A minibinder for the ribonuclease P protein of Helicobacter

The starting design is a helical minibinder of 83 residues that rests mainly its third helix against the target, the protein component of Helicobacter ribonuclease P. All structures and binding outcomes described here come from prediction rather than experiment.

Target sequence: MLDELRAEKNFPSKPYDSLKNKSEFDRVYQRGFKKHNSFFSLFVLDASKEPSHFKNPFFCRLKDTEKSCLLGLSVSKKVGNAVKRNLIKRRLRSLVLKHASLCQGFALVFVPKKDCERLDFLTLEKHFLEMLISIKGYMNKKEKGTNHTYAKP

Starting binder sequence: GKEEEKIIDEIVDIAFKLAREPKDEDQERVIKLLEKLGIKNEEIIDNVIDNLIIMALKLSEKEVRKLAKKLLKKAIKEEEELQ

Here is the predicted structure of the unmutated complex.
């Protein structure tokens, strides 16, 4: 029902699409890069560089929907009650909304831990940005490990 | 009425705060305001807050106030259908 409002042309659309099932989450867990601390784990898969096999759903969805990224939130009931879990989910969605350009081409999964609810947004944001920068660094090192570099002037 | 318009205006004001920095007290306040409008279902509340934040991130305050009225009226109707 609220999706009817989203179909109206003057309503803004989300820059991300959600991961829809266990298979999609598992693909990010298995193929993505991971960083974690005492507050949450972050998995990041570069879906734009996944093999362009005809059965790669992440590649097709990013191209077909014009979304920046794919987002999954894995919030265990152990983390807190429904109110606390929803607060965490909203904060994590807000990170991706705010930083969508930094997430371009990625499938991301956040796995918050019990202590994550104690963070304010700015601290959570700092942790997220640090992890994302680190993961991008690993991605660049793996890419250069093929001994392929562009000649620069 | 006028009471509802005041509540909607406060919700929009807080949505801009949440878009800048989601704080627990601001979220709790919005939830209470939504309850005053008759919206109690947790999934409806989540969708309303998420859409308000998205609108506040991308649109002017004037545009958000117009769209928030439409959003909240549809959320109230959706809540009534659940009862």

Binder residues D24, D46 and D50 pair with R91, R90 and R93, respectively, on a basic helix of the target. Binder I54, M55, K58 and L59 lie against the target loop around P12, while the fourth helix reaches the target's N-terminal residues. Each variant is made from the best design so far, called the template, and compared with it.

The first variant is E21I+I54Y. In the template, loop residue E21 rests on target F121 and L122, and I54, in the third helix, on target P12, K14 and L97. When introduced into this binder, the pair greatly improves predicted binding. I21 only grazes F121, whereas Y54 lies along the target loop from P12 to P15. The broad ring plausibly suits this proline-containing surface, although the replacements are not tested separately. Both are carried forward.

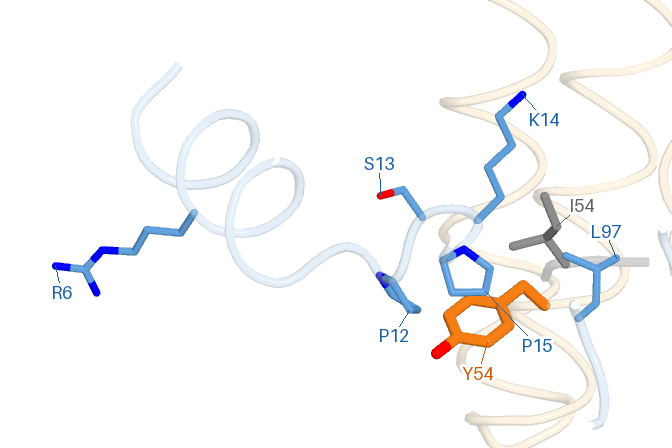
I54Y beside target P12 to P15 and L97, with the old side chain gray, the new one orange and target residues blue. Throughout, dashed lines are the polar contacts of just the one model drawn; a bond that most other predictions lack is treated as absent in the text.

In Q27R+E42R+L67F, the outgoing Q27 of the second helix contacts target L87 and R90, E42 hydrogen-bonds to target N86, and L67 touches target F11. Once these replacements are made, the binder is expected to grip far more loosely, and the template stands. F67 still meets F11, but both new arginines approach target R90, and binder D46 loses its salt bridges. Their combined positive charge may be too much for this basic patch.

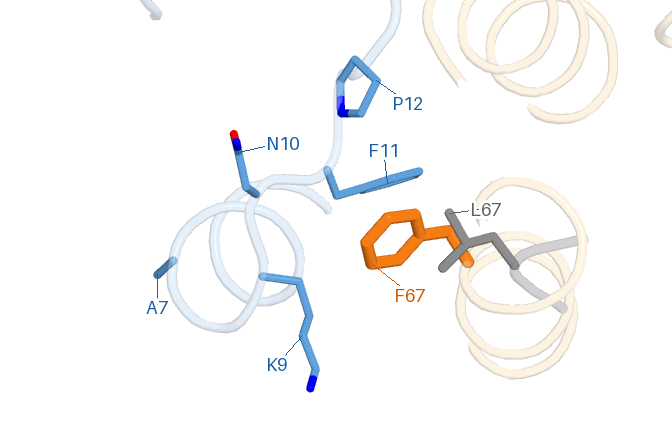
L67F near target A7, F11 and P12.

R20K+P22R+D24E alters the region around the binder's first loop. R20 brushes target K98 and F121, P22 sits on target S94 and F121, and D24 on target L87. In the model, this variant looks like a large step backward and is dropped. New bonds form nonetheless: K20 through the backbone with K98, R22 with S94 and the backbone of target R90, and E24 with target R91. The contacts do not explain the loss, though removing proline may loosen the loop.

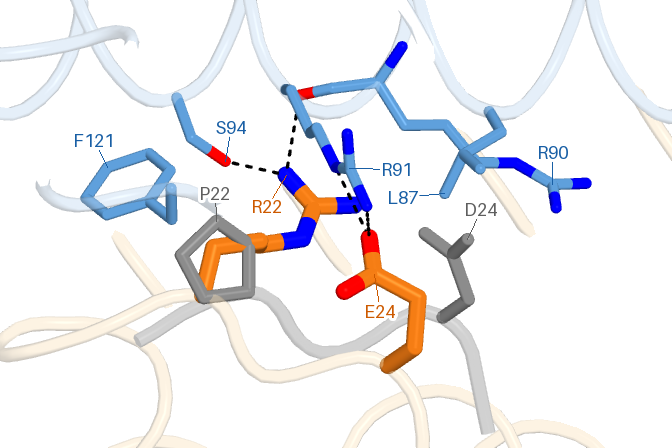
P22R and D24E with target L87, R90, R91, S94 and F121.

I21E+Q27W+Y54A restores the glutamate where I21 grazes target F121, replaces Q27 on target L87 and R90, and removes the ring lying along target P12 to P15. The variant is computed to bind more strongly and becomes the template. E21 makes no lasting contact and A54 touches only S13, but W27 spreads over target R90, R91 and S94. Tryptophan packs well against arginine side chains, which may outweigh the contact lost at position 54.

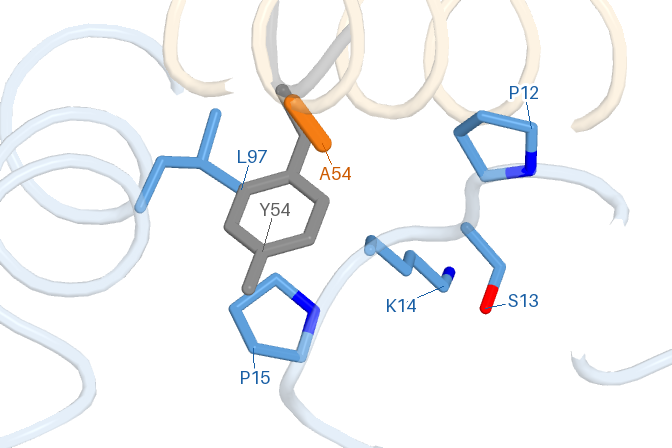
Y54A beside target P12, S13, K14 and P15.

In M55Y+L71V, M55 starts against target F11, while binder L71 has no stable partner. Predicted affinity stays about level, so the template is retained. Y55 packs against target P12 and hydrogen-bonds to its backbone, and V71 reaches F11, but binder L59 leaves P12. The changes seem to trade one set of contacts for another.

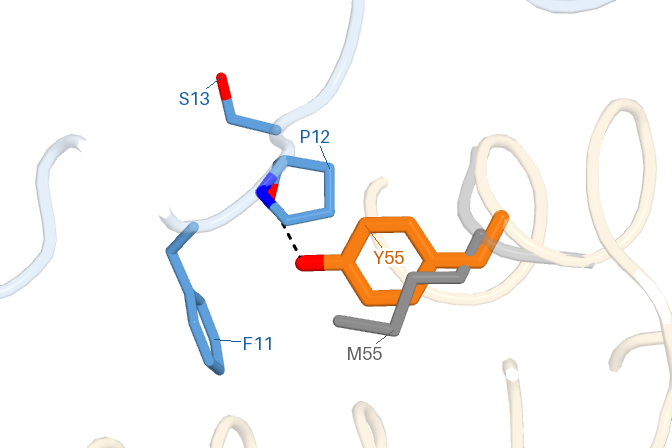
M55Y with target F11, P12 and S13.

I31M+E42D+D50R replaces I31, which skims target R90, E42, bonded to target N86, and D50. This aspartate forms a salt bridge with target R93, hydrogen-bonds to target Y16 and touches target K14 and L97. The modelled interaction loses much of its strength, and the variant is set aside. No reliable binding arrangement emerges. Putting a positive charge between K14 and R93 is a likely cause, though the other replacements may contribute.

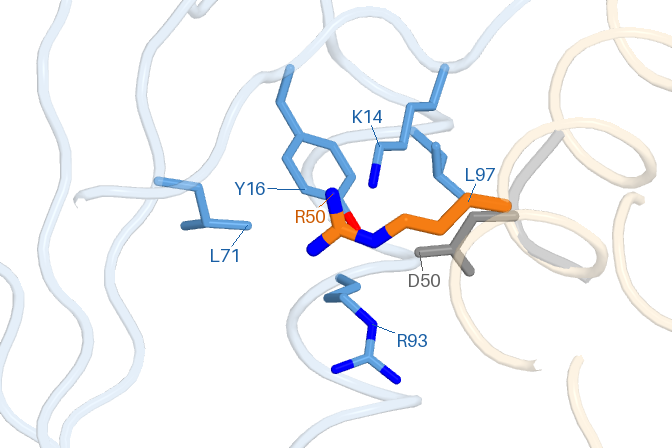
D50R, laid onto the earlier design's pose, among target K14, Y16, R93 and L97.

W27R+I53Y exchanges the tryptophan on target R90, R91 and S94 and the isoleucine on target L97. Together they have little effect on predicted binding and are not adopted. R27 packs along R90 and hydrogen-bonds to S94, while Y53 covers S94 and L97. Arginine can thus be accommodated at position 27 in this setting, perhaps because the larger Y53 makes up for the missing tryptophan.

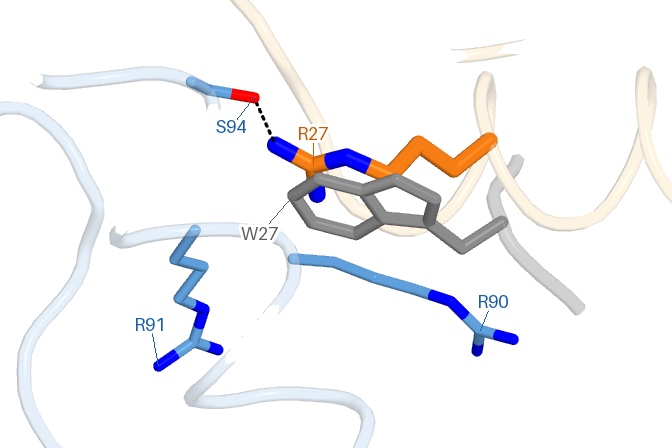
W27R against target R90, R91 and S94.

In D24E+E42K, the template's D24 touches target L87 and pairs with target R91, and E42 bonds to target N86. With both replaced, the binder should hold about as tightly, by prediction, and the template stays. E24 keeps only the L87 contact, and K42 scarcely reaches N86. Neither original polar bond appears essential.

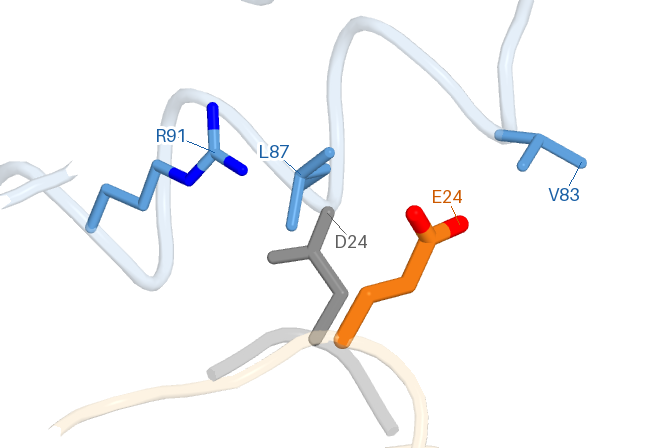
D24E near target V83, L87 and R91.

A54Y+K70Y places tyrosines where A54 touches target S13 and where K70, in the fourth helix, touches target F11. The prediction looks like an improvement, and this variant becomes the template. Y54 again lies along target P12 to P15, and Y70 rests on target E4. The binder now has aromatic rings on both the target's loop and its basic helix, and the two probably complement each other.

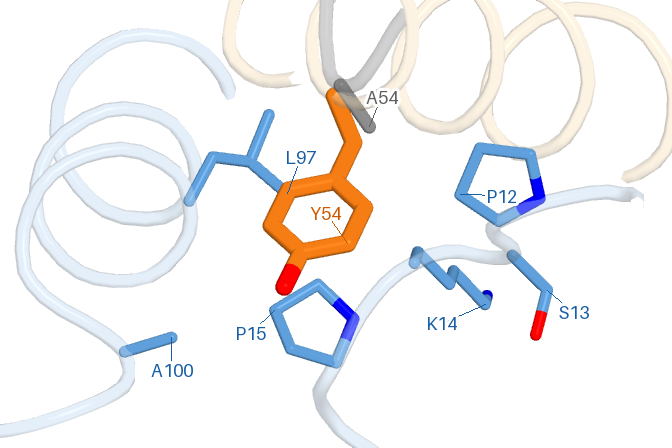
A54Y along target P12, S13, K14 and P15.

I53M+Y70K changes the residues resting on target L97 and E4, respectively. The variant is computed to bind about as strongly and is not kept. M53 preserves the hydrophobic contact with L97, while K70 finds no steady partner. This suggests that the preceding gain owes more to Y54 than to Y70.

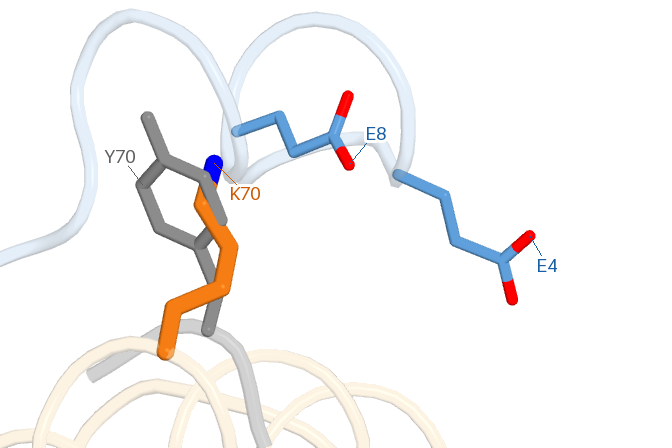
Y70K near target E4 and E8.

In D24R+N51D, D24 begins on target L87 and R91, and N51 bonds to the backbone of target K14. Modelled affinity probably remains level, leaving the template unchanged. R24 loses the salt bridge but still touches L87, and D51 keeps the backbone bond and meets target S13. Even a charge reversal seems tolerable at position 24.

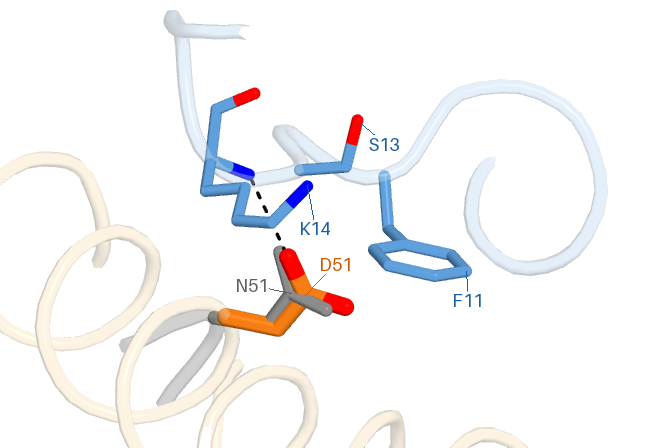
N51D beside target F11, S13 and K14.

I31E+Y54V replaces the isoleucine skimming target R90 and the tyrosine on target P12 to P15. The predicted interaction weakens sharply, and the variant is discarded. E31 gains a salt bridge with R90, but V54 reaches only target P12, K14 and L97, and binder E42, D50 and N51 lose hydrogen bonds. Reduced loop coverage may contribute, but alanine was workable here, so burying an acid at position 31 or the branched shape of valine may also matter.

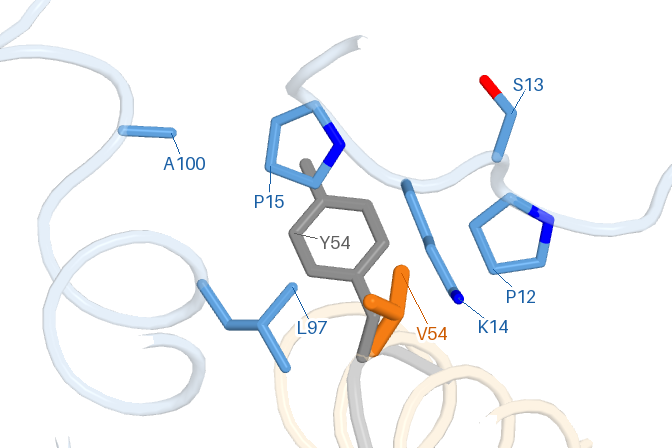
Y54V with target P12 to P15 and L97.

D50W+N51W replaces neighboring polar residues, D50 bonded to target Y16 and R93, and N51 to the backbone of target K14. The pair severely impairs predicted binding and is not carried forward. The model cannot place the binder with confidence. Two bulky rings probably crowd this site while removing its charge pairing.

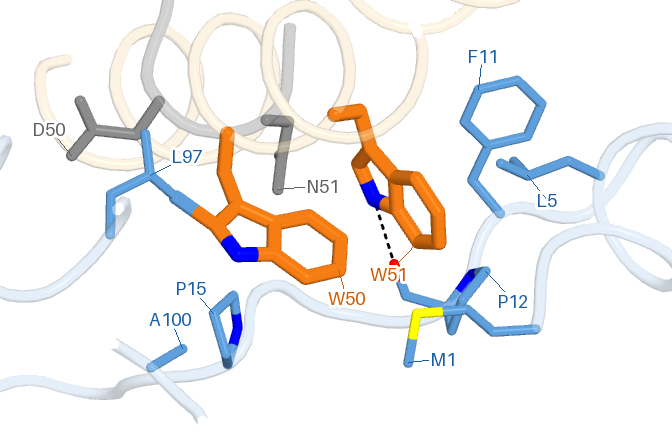
D50W and N51W with target residues including F11, P12, P15 and L97.

In D50M+Y70R, the outgoing residues are the aspartate bonded to target Y16 and R93 and the tyrosine on target E4. The binder is then expected to grip far more loosely, so the template remains. M50 packs against R93 and target L97 but makes neither polar bond, and R70 moves to target F11. Since lysine is tolerated at position 70, the missing carboxylate is the likelier cause.

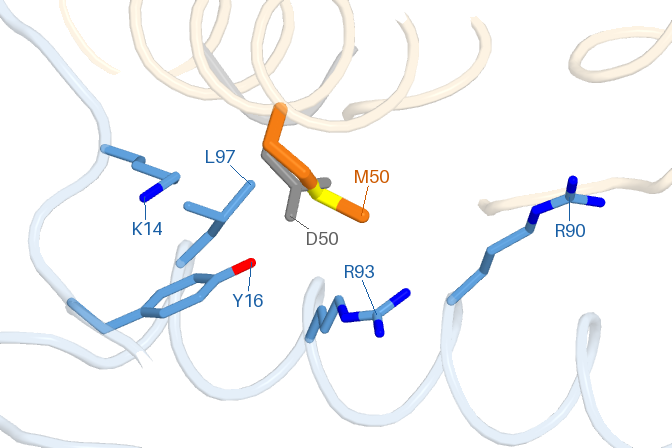
D50M among target K14, Y16, R93 and L97.

N51E+I53M+Y70K changes the residues contacting target K14, L97 and E4, respectively. In the model the result looks like a draw, and the template is kept. E51 retains the K14 backbone bond and adds one to target S13, M53 stays on L97, and K70 pairs with target E8. Added polar bonds may bring little here because they compete with water.

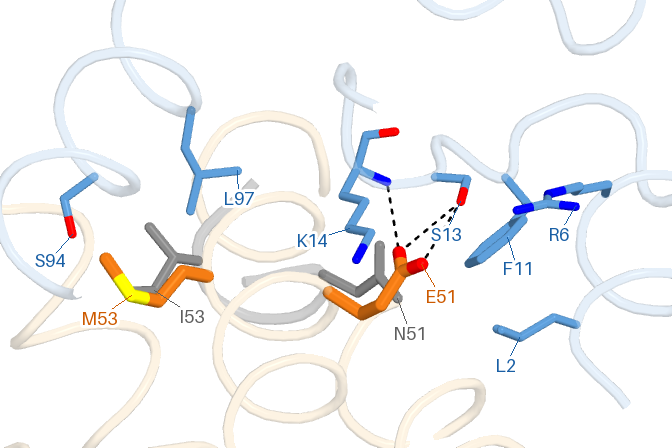
N51E and I53M with target S13, K14, S94 and L97.

D24Y+M55I replaces D24, on target L87 and R91, and M55, on target F11 and P12. The variant is computed to bind much less strongly and is rejected. Y24 touches only L87, I55 only P12, and binder W27 slips off R91. Other variants lose the salt bridge at position 24 without harm, so side-chain shape at either position is a more plausible explanation.

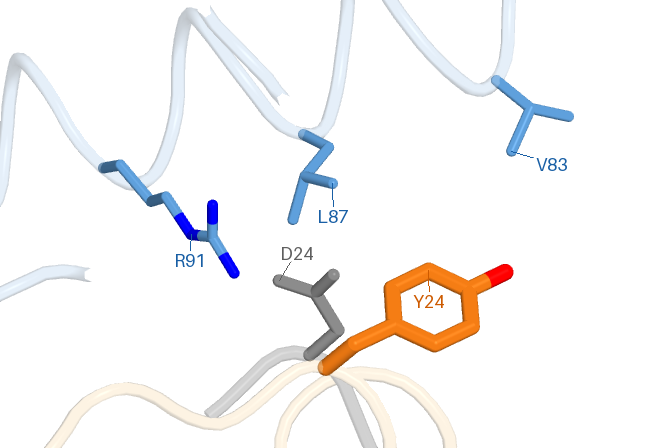
D24Y near target V83, L87 and R91.

D50E+L57D lengthens the acid bonded to target Y16 and R93 and replaces a leucine on target L97. Predicted affinity sinks far below that of the template, which stands. E50 keeps both bonds and also pairs with target K14, but D57 makes no stable contact. Exchanging a hydrophobic partner of L97 for a charge is probably costly, although the extra length of E50 cannot be excluded.

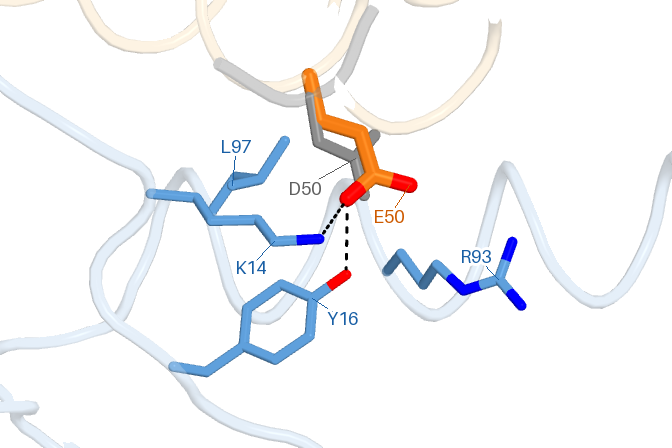
D50E among target K14, Y16, R93 and L97.

The best design overall is therefore the template produced by A54Y+K70Y. It differs from the start by Q27W+I54Y+K70Y and is predicted to bind far better, with a confidently modelled interface.

Final binder sequence: GKEEEKIIDEIVDIAFKLAREPKDEDWERVIKLLEKLGIKNEEIIDNVIDNLIYMALKLSEKEVRKLAKYLLKKAIKEEEELQ

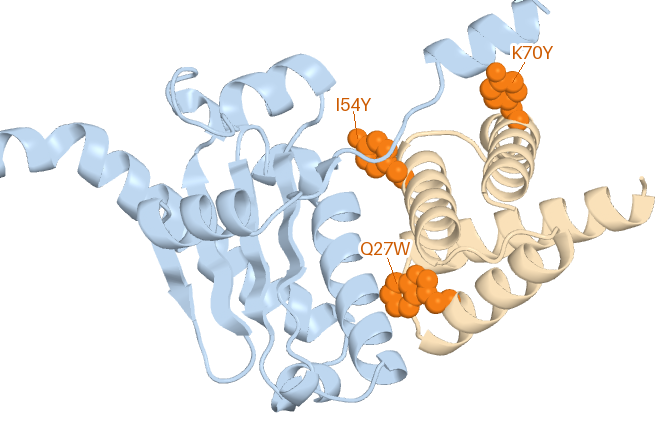
The final complex, with the target pale blue, the binder pale orange and side chains that differ from the start as orange spheres.

For this target, the predictions favor a binder that spans the P12 to P15 loop and the basic helix. Aspartate at binder position 50, bonded to target R93 and Y16, appears central: every variant replacing it fares much worse, though each carries other changes. Tyrosine at 54 covers the loop, tryptophan at 27 lies on target R90 and R91, and hydrophobic residues at 53 and 57 meet target L97. Position 51 suits a polar side chain that can bond to the backbone of target K14. Position 70 is permissive, and 24 and 42 each accept either charge in some settings. The predictions argue against clustering positive charges near target R90, placing bulky rings at 50 and 51, or putting an acid at 57, and they favor leaving P22, I31 and M55 in place.